# Nanobody Recognition of a DUF192 Domain Protein from *Aeromicrobium*

The surface considered here brings together helix, strand and loop. Arginines give it positive charge, histidines and an asparagine add polar groups, and leucine, proline, alanine and phenylalanine supply nonpolar patches. A binder covering it must therefore satisfy charge, hydrogen bonding and greasy contact side by side.

The target is a DUF192 domain-containing protein from *Aeromicrobium*; the sequence shown may be one domain of it. The binder is a nanobody, a single antibody domain that reaches its target mainly through three loops, CDR1, CDR2 and CDR3. Both chains are numbered sequentially from their first residue, not by an antibody scheme.

Target sequence: MTRLIVDGRDVAPVEIADTARSRRRGLLGRDGIDGALWLRPCRHVHGLRMRFDLDIAHVTRSGHVIAVDVLRRNRLGSFQRGTASIIEAERGAFEQWGLVAGSHVAAEPAS

Starting nanobody sequence: EVQLVESGGGLVQAGGSLRLSCVASGITISGLLLAWYRQPPGNERDWVATILDDFTAYADSVKGRFTVSRDNAKNTLYLQMNSLEPEDTATYYCWDNPNMIWGQGTLVTVSS

The predicted pose of the binder on its target:
């Protein structure tokens, strides 16, 4: 199982969406997620027809978090210059993980 | 093969209007998050507008002047640009979020 690493800490499972189909689908049809979904590459996301609100993180190509935001259901996500990928999680999850603007993030196999 | 082809650019006087088109092939645009970006000379590409279904969003610099729309029957994305200013001079690109595909761009030059 792939793990989300935030500033060197293993905080949650992470699913990788790296195909056009998986990026288009995102979290549609779900009532939640255990951990995070990492859409890469990805520059924009949306909450249209979602069943729950999201925390989203804008991540550079090098793994630096340049912005975090709440994406409410039935809204388009913000644009952030420099975004190469986006991490989505249930609203409130980033606070629990200490994932903030300035964090470094990675995806690693479980140890 | 997914392709996006922009057209409708050209030279226009300040205060004028242009309508850009982006014809998609190899995908159906209905239900896709699509966007317009622009690259001013010597600068990075900047976001202009995004559309998904009936929802739209615009950069502050173009709100009230530009309108993004689509025609699903023609598989085409549009950008209506009104009240053009010299600062709108750029190459305009359409962009398909799920496939991460750019078009080749169409040049818009706004003269004063």
């Amino acid at each position: 199982m792939t793990r989300l690493i935030v500033d060197g800490r293993d905080v949650a499972p992470v699913e990788i969406a790296d195909t056009a189909r998986s990026r288009r689908r995102g979290l549609l049809g779900r009532d939640g997620i255990d951990g995070a979904l990492w859409l890469r590459p990805c520059r924009h996301v949306h909450g249209l027809r979602m069943r729950f609100d999201l925390d989203i993180a804008h991540v550079t190509r090098s793994g630096h978090v340049i912005a975090v935001d709440v994406l409410r259901r039935n809204r388009l996500g913000s644009f952030q210059r420099g975004t190469a990928s986006i991490i989505e999680a249930e609203r409130g999850a980033f606070e629990q993980w200490g994932l903030v603007a300035g964090s470094h993030v990675a995806a690693e196999p479980a140890s | 093969e997914v392709q996006l082809v922009e057209s409708g650019g050209g030279l226009v006087q300040a205060g004028g209007s242009l309508r850009l088109s982006c014809v998609a092939s190899g995908i159906t645009i209905s239900g896709l998050l699509l966007a317009w970006y622009r690259q001013p000379p010597g600068n990075e590409r900047d976001w202009v507008a995004t559309i998904l279904d009936d929802f739209t969003a615009y950069a502050d610099s173009v709100k009230g002047r530009f309108t993004v729309s689509r025609d699903n029957a023609k598989n085409t994305l549009y950008l209506q640009m009104n009240s053009l200013e010299p600062e709108d001079t750029a190459t305009y690109y359409c962009w398909d979020n799920p496939n991460m595909i750019w078009g080749q761009g169409t040049l818009v030059t706004v003269s004063s």

On the target, the covered surface includes Ala20, Arg23 and Arg24 in a helix, Ala84 in a strand, and loop residues Pro41 to His46, Leu48, Asn74 to Gly77, Phe79 and Arg81.

Structures and binding outcomes alike were computed, not measured, and any of them could be mistaken. The starting nanobody was not placed reliably on the target, so its contacts cannot be described. Each candidate below was built from the reference, meaning the best design up to that point.

## 1. Leucine 33 to methionine, phenylalanine 55 to leucine

Relative to the starting reference, leucine 33 to methionine together with phenylalanine 55 to leucine was predicted to favor complex formation with the target. The candidate became the new reference.

With both replacements, a describable interface appeared. Met33, in the binder's CDR1, lay against target residues His44, Val45 and His46. Leu55, in CDR2, rested on target Leu48, Arg75 and Leu76. Both new side chains are nonpolar and flexible, which probably suits these mixed surfaces. Because the replacements came together, their separate contributions remain unknown.

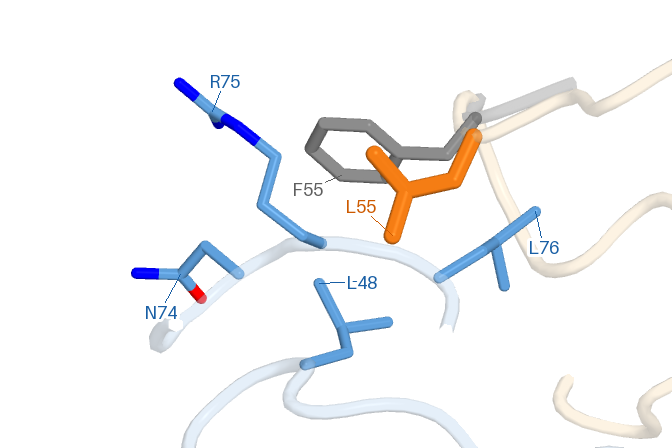
Phenylalanine 55 to leucine in close-up, with the old side chain in gray, the new one in orange and target residues Leu48, Asn74, Arg75 and Leu76 in blue. Dashes in these pictures mark polar contacts in a single prediction; the text goes by what most predictions agree on, which may be fewer bonds.

## 2. Leucine 55 to isoleucine

In the presence of leucine 55 to isoleucine, binding to the target was predicted to be diminished. The reference was unchanged.

In the reference, Leu55 of CDR2 touched target Leu48, Arg75 and Leu76. With isoleucine, the model no longer gave a dependable placement, so no replacement contacts can be named. The two side chains have the same size and similar polarity, so greasiness alone does not explain the loss. Their different branching may matter here.

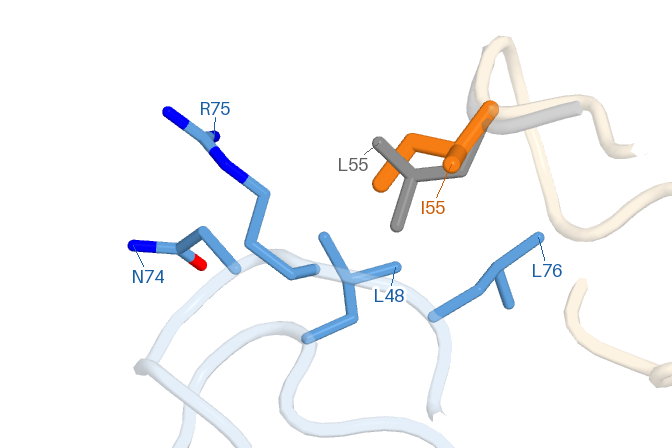
Leucine 55 to isoleucine in close-up, with target residues Leu48, Asn74, Arg75 and Leu76.

## 3. Aspartate 53 to tyrosine

Following aspartate 53 to tyrosine, the complex with the target was predicted to be less stable. The reference was retained.

Asp53, in the binder's CDR2, had sat beside target Leu48 and formed a salt bridge with target Arg49. Tyr53 kept the contact with Leu48 but not the salt bridge. Elsewhere, binder Leu32 lost its contact with target Arg24. Tyrosine carries no negative charge to pair with arginine, which may account for part of the decline.

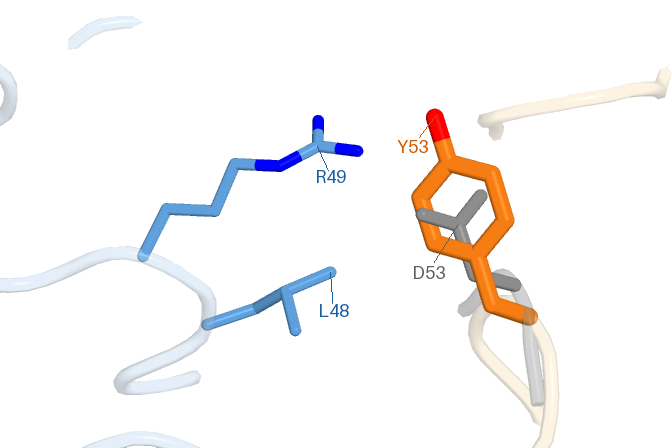
Aspartate 53 to tyrosine in close-up, with target residues Leu48 and Arg49.

## 4. Threonine 50 to valine

Annotation for threonine 50 to valine: affinity-reducing, by prediction. The candidate was not carried forward.

Thr50 lies at the start of CDR2. In the reference it made a hydrogen bond to target His44 and rested against the same residue. Val50 lost both interactions and had only marginal contact with target Leu76, while binder Leu55 lost its contact with target Leu48. Valine is close to threonine in size but lacks the hydroxyl group, so the missing hydrogen bond is a likely reason.

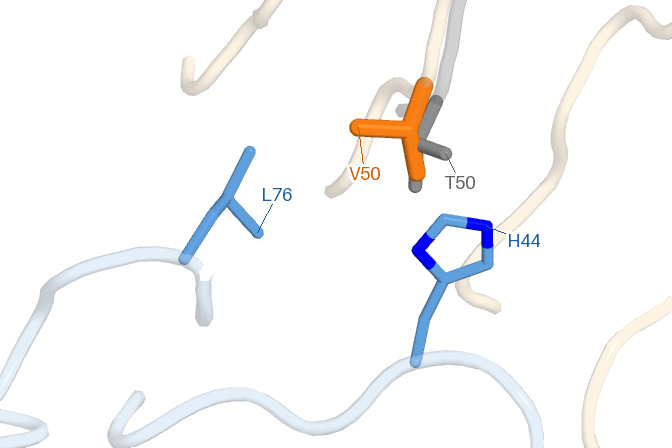
Threonine 50 to valine in close-up, with target residues His44 and Leu76.

## 5. Proline 98 to leucine

Relative to the reference, proline 98 to leucine was predicted to favor complex formation with the target strongly. It became the new reference.

Residue 98 sits in CDR3. Pro98 had contributed a hydrogen bond from its backbone to target Arg23. Leu98 kept that bond and added side-chain contact with target Ala20 and Arg24. Binder Trp95 also gained contact with target Arg43, although Leu32 lost contact with Arg24 and Met100 with Arg23. The likely benefit is leucine's nonpolar side chain, which covers the alanine and the carbon-rich part of the arginine.

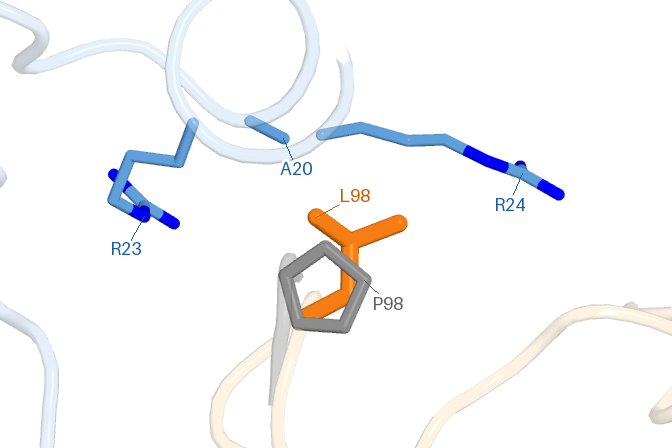
Proline 98 to leucine in close-up, with target residues Ala20, Arg23 and Arg24.

## 6. Asparagine 97 to serine

In the presence of asparagine 97 to serine, binding to the target was predicted to be diminished. The reference stayed in place.

Asn97, in CDR3, had used its side chain to hydrogen-bond to the backbone of target His44. Ser97 made no lasting contact with the target. Losses also appeared at a distance: Met33 separated from Val45 and His46, and Leu52 from Leu76. Serine is polar too, but shorter, and it may simply fail to reach.

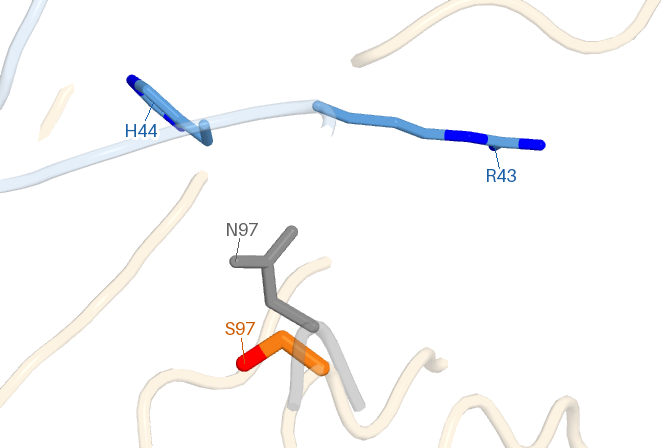
Asparagine 97 to serine in close-up, with target residues Arg43 and His44.

## 7. Methionine 33 to threonine, aspartate 53 to methionine

Following methionine 33 to threonine together with aspartate 53 to methionine, the complex with the target was predicted to be about equally stable. Without an advantage, the candidate was set aside.

Thr33 in CDR1 kept only slight contact with target His44 and His46, where Met33 had covered His44, Val45 and His46. In CDR2, Met53 stayed beside Leu48 but lost the salt bridge that Asp53 had made with Arg49. Thr50 also lost its packing against His44. In partial exchange, binder Tyr37 gained a hydrogen bond and contact with His44, and Asn97 gained contact there too. These gains may have offset the losses, but the pair does not show what either replacement did alone.

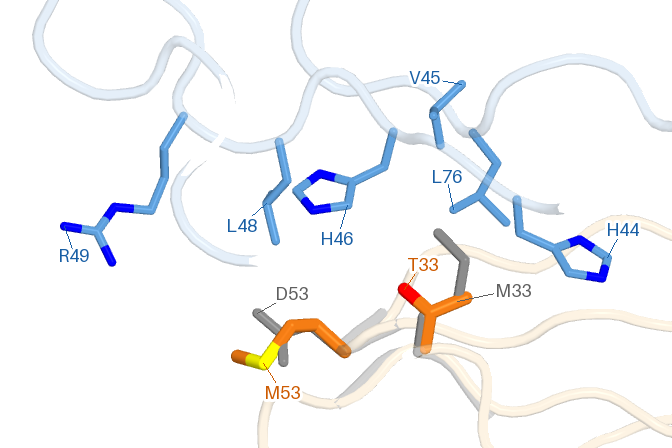
Methionine 33 to threonine and aspartate 53 to methionine in close-up, with target residues His44, Val45, His46, Leu48, Arg49 and Leu76.

## 8. Alanine 57 to tyrosine

Annotation for alanine 57 to tyrosine: strongly affinity-reducing, by prediction. The reference was kept.

Ala57, late in CDR2, had made only glancing contact with target Leu76. Tyr57 made fuller contact with that leucine and hydrogen-bonded to its backbone. Meanwhile, binder Asp53 lost its salt bridge with target Arg49. The local gains run against the outcome, and the lost salt bridge alone does not clearly explain so large a drop. The result shows that added contacts need not mean better predicted binding.

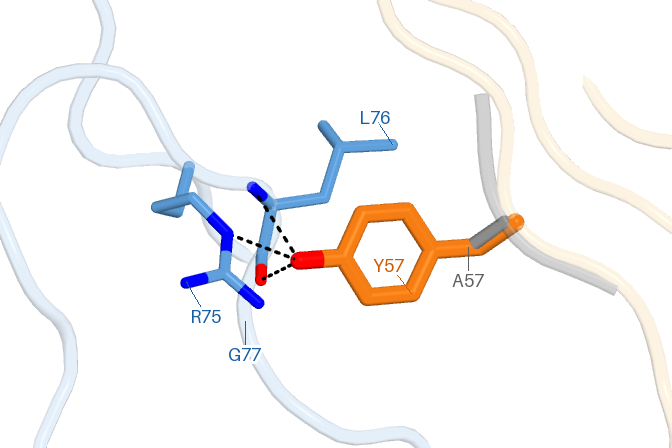
Alanine 57 to tyrosine in close-up, with target residues Arg75, Leu76 and Gly77.

## 9. Threonine 56 to isoleucine, leucine 98 to alanine

Relative to the reference, threonine 56 to isoleucine together with leucine 98 to alanine was predicted to disfavor complex formation with the target. Neither replacement was retained.

At position 56 in CDR2, threonine and isoleucine alike made only marginal contact with target Leu76. At position 98 in CDR3, leucine had touched Ala20 and Arg24 and formed a backbone hydrogen bond to Arg23; alanine kept only the contact with Arg24. Binder Leu52 also lost contact with Leu76. Alanine's smaller side chain probably covers less of the helix, though this pair cannot assign the decline to one position.

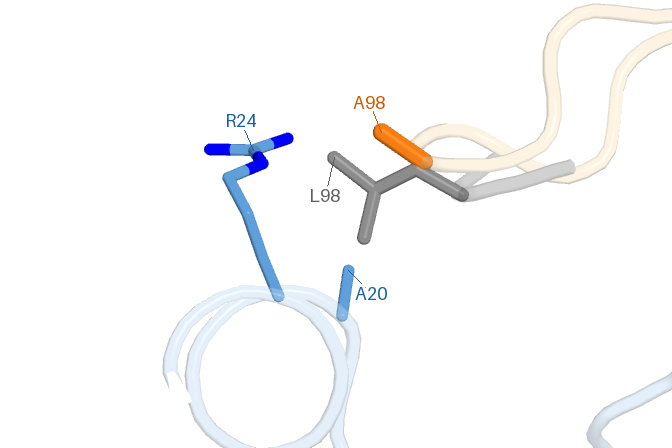
Leucine 98 to alanine in close-up, with target residues Ala20 and Arg24.

## 10. Leucine 98 to alanine

In the presence of leucine 98 to alanine alone, binding to the target was predicted to be diminished. Leucine remained in the reference.

Ala98 preserved the backbone hydrogen bond to target Arg23 and the contact with Arg24, but lost Ala20. Binder Met100 gained contact with Arg23, while Trp95 lost Arg43. With the backbone bond intact, the shortened side chain is the more likely cause. This single replacement shows that trimming residue 98 is enough to weaken the predicted complex.

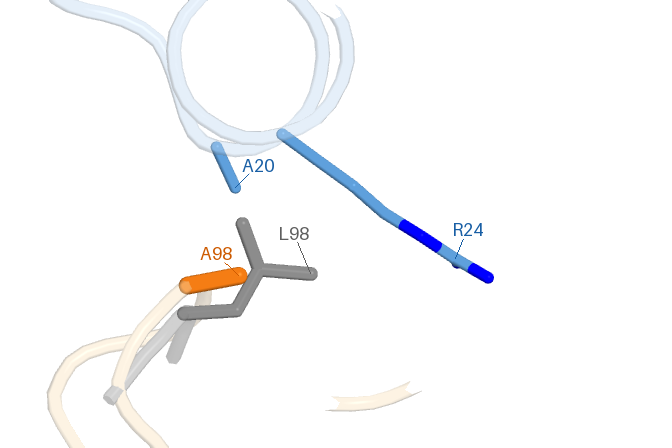
Leucine 98 to alanine, made alone, in close-up with target residues Ala20 and Arg24.

## 11. Threonine 50 to valine, with leucine at 98

Following threonine 50 to valine, now tested beside Leu98, the complex with the target was predicted to be less stable. Threonine was kept.

Val50 again lost the hydrogen bond and close contact that Thr50 made with target His44, and only grazed Leu76. This time binder Tyr37 gained a hydrogen bond to His44, and Asn97 gained contact with it. Those gains evidently did not compensate in the prediction. Valine's lack of a hydrogen-bonding group remains a plausible explanation in both settings.

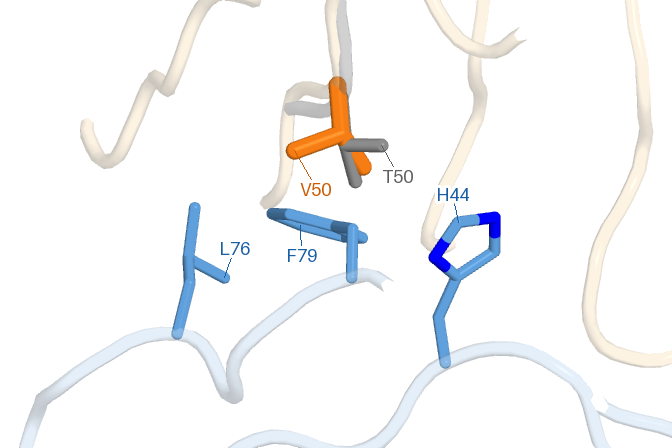
Threonine 50 to valine in close-up, with target residues His44, Leu76 and Phe79.

## 12. Leucine 55 to serine, asparagine 97 to phenylalanine

Annotation for leucine 55 to serine together with asparagine 97 to phenylalanine: strongly affinity-reducing, by prediction. The reference did not change.

Leu55 in CDR2 had covered target Leu48, Asn74, Arg75 and Leu76, while Asn97 in CDR3 had hydrogen-bonded to the backbone of His44. The altered nanobody had no reliable placement, so its new contacts are unknown. Serine removes nonpolar surface and phenylalanine removes a polar side chain, so each is a poor chemical match for the role it replaced. Their shares of the loss cannot be separated.

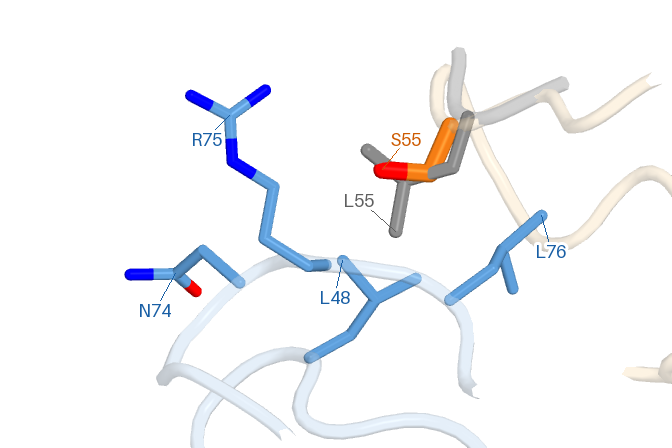
Leucine 55 to serine in close-up, with target residues Leu48, Asn74, Arg75 and Leu76.

## 13. Aspartate 53 to glycine

Relative to the reference, aspartate 53 to glycine was predicted to disfavor complex formation with the target. Aspartate was retained.

Asp53 of CDR2 had touched target Leu48 and paired with Arg49 through a salt bridge. Gly53 made no sustained contact with the target. Glycine has neither a charged group nor a side chain to lie beside Leu48, and losing both probably contributed.

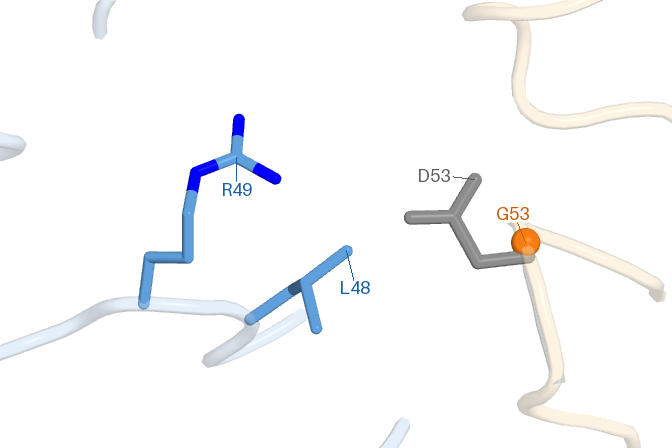
Aspartate 53 to glycine in close-up, with target residues Leu48 and Arg49.

## 14. Leucine 52 to aspartate, leucine 98 to isoleucine

In the presence of leucine 52 to aspartate together with leucine 98 to isoleucine, binding to the target was predicted to be greatly diminished. Both leucines stayed in the reference.

Leu52 in CDR2 had rested on target His46, Leu48 and Leu76. Leu98 in CDR3 had covered Ala20 and Arg24, with a backbone hydrogen bond to Arg23. The new pair left the nanobody without a trustworthy placement. A charged aspartate is ill suited to a site lined by leucines, but the effect of isoleucine 98 was not isolated.

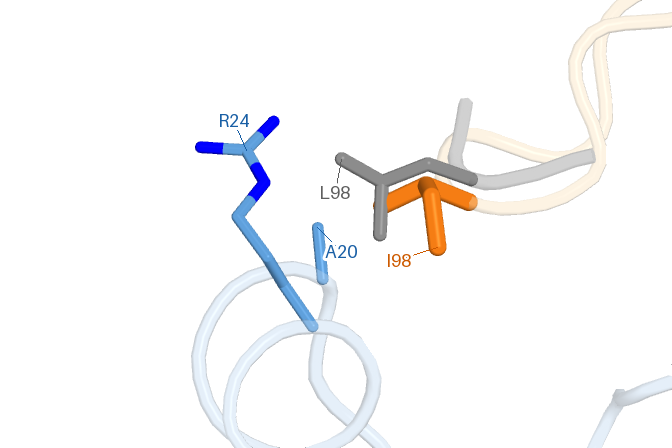
Leucine 98 to isoleucine in close-up, with target residues Ala20 and Arg24.

## 15. Alanine 57 to methionine

Following alanine 57 to methionine, the complex with the target was predicted to be more stable. The candidate became the new reference.

Ala57 had only brushed target Leu76 from its position in CDR2; Met57 lay firmly against it. Methionine's longer nonpolar side chain probably gives the leucine better cover. Tyrosine had also reached Leu76 from this position, so contact alone does not explain why the two differed.

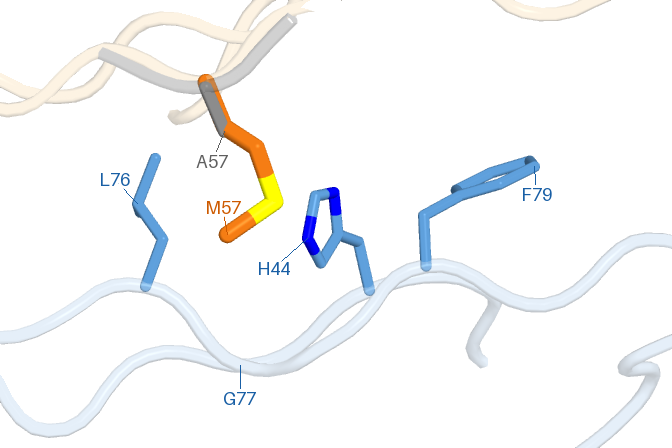
Alanine 57 to methionine in close-up, with target residues His44, Leu76, Gly77 and Phe79.

## 16. Asparagine 99 to arginine

Annotation for asparagine 99 to arginine: approximately affinity-neutral, by prediction. Asparagine was kept.

Asn99, in CDR3, had made slight contact with target Ala20. Arg99 instead brought its positive charge near target Arg24. Like charges repel, so no benefit would be expected from that approach, yet no clear penalty was predicted either. The original residue's minor role may explain why so little changed.

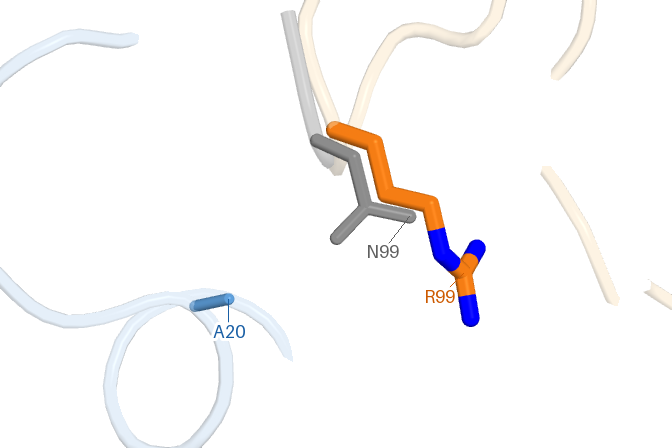
Asparagine 99 to arginine in close-up, with target residue Ala20.

## 17. Aspartate 53 to tryptophan

Relative to the reference, aspartate 53 to tryptophan was predicted to leave complex formation with the target essentially unaffected. The reference stood.

In this reference, which carried Met57, Asp53 touched target Leu48 but no longer formed the salt bridge with Arg49. Trp53 also lay against Leu48. With no charge pairing left to lose, exchanging aspartate for a large aromatic residue may have cost little.

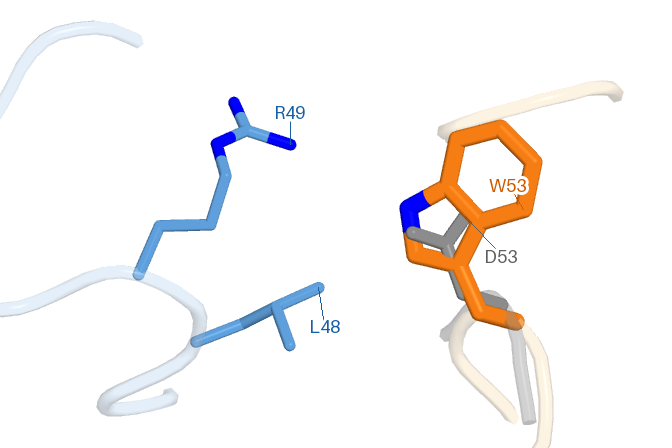
Aspartate 53 to tryptophan in close-up, with target residues Leu48 and Arg49.

## 18. Methionine 100 to tyrosine

In the presence of methionine 100 to tyrosine, binding to the target was predicted to be enhanced. This candidate became the reference.

Met100, in CDR3, had rested against target Pro41. Tyr100 kept that contact, extended it to Cys42, and used its side chain to hydrogen-bond to the backbone of Cys42 and Arg43. Tyrosine joins an aromatic ring to a polar hydroxyl, a combination that probably suits a loop offering both nonpolar surface and exposed backbone.

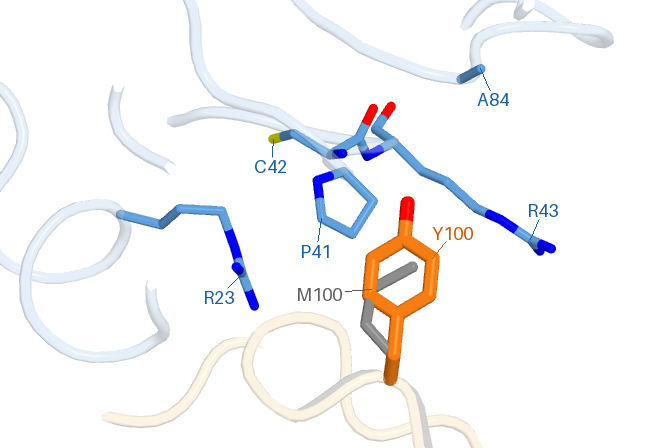
Methionine 100 to tyrosine in close-up, with target residues Arg23, Pro41, Cys42, Arg43 and Ala84.

## 19. Asparagine 97 to tyrosine

Following asparagine 97 to tyrosine, the complex with the target was predicted to be much less stable. Asparagine was retained.

Asn97 had hydrogen-bonded to the backbone of target His44. Tyr97 lost that bond but contacted Arg43 and His44 and formed a different hydrogen bond to His44. Binder Leu98 lost its contact with Arg23. The new contacts do not explain the large decline; tyrosine's greater bulk may fit poorly in this part of CDR3.

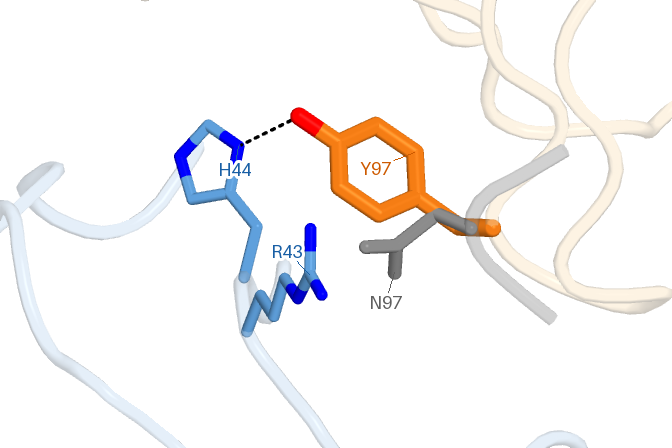
Asparagine 97 to tyrosine in close-up, with target residues Arg43 and His44.

## The resulting interface

The best design overall was the candidate with Tyr100. It differed from the starting nanobody by Met33, Leu55, Met57, Leu98 and Tyr100, and was predicted to bind far better.

Final nanobody sequence: EVQLVESGGGLVQAGGSLRLSCVASGITISGLMLAWYRQPPGNERDWVATILDDLTMYADSVKGRFTVSRDNAKNTLYLQMNSLEPEDTATYYCWDNLNYIWGQGTLVTVSS

Its modelled interface was well defined. Beyond the contacts already described, the backbone of binder Gly31 hydrogen-bonded to target Arg24, and Asp46 formed a salt bridge with Arg81. Tyr37 lay against Phe79, and Trp47 against His44 and Phe79.

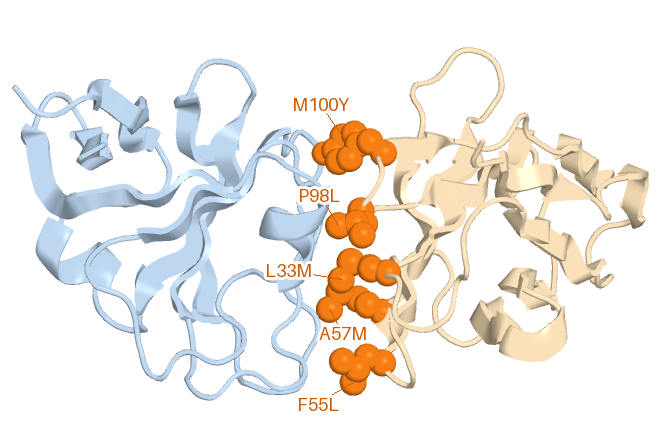
The whole final complex, with the target in pale blue, the binder in pale orange and the side chains that differ from the start as orange spheres.

## What this target wants from a binder

The predictions favor nonpolar side chains of particular shapes in CDR2. Leucine at 55 suits Leu48, Arg75 and Leu76, and isoleucine was a poor substitute. Methionine at 57 covers Leu76 better than alanine, while tyrosine was strongly disfavored. Leucine at 52 belongs to the same nonpolar patch; aspartate there looks unwise, though it was tested only alongside another replacement.

Around His44, the predictions favor precise polar contacts: threonine at 50 and asparagine at 97. Valine failed twice at 50, and serine and tyrosine each failed at 97. Methionine at 33 adds nonpolar cover nearby, but its own value was never isolated.

In CDR3, leucine at 98 is favored over proline and alanine against the helix, and tyrosine at 100 over methionine beside Pro41 and Cys42. Position 99 appears permissive. Position 53 depends on its surroundings: tyrosine and glycine were disfavored when aspartate paired with Arg49, whereas tryptophan was tolerated once that pairing was absent.

The predictions advise against shortening side chains that hold the interface, removing their hydrogen-bonding groups, or adding bulk merely to gain contacts.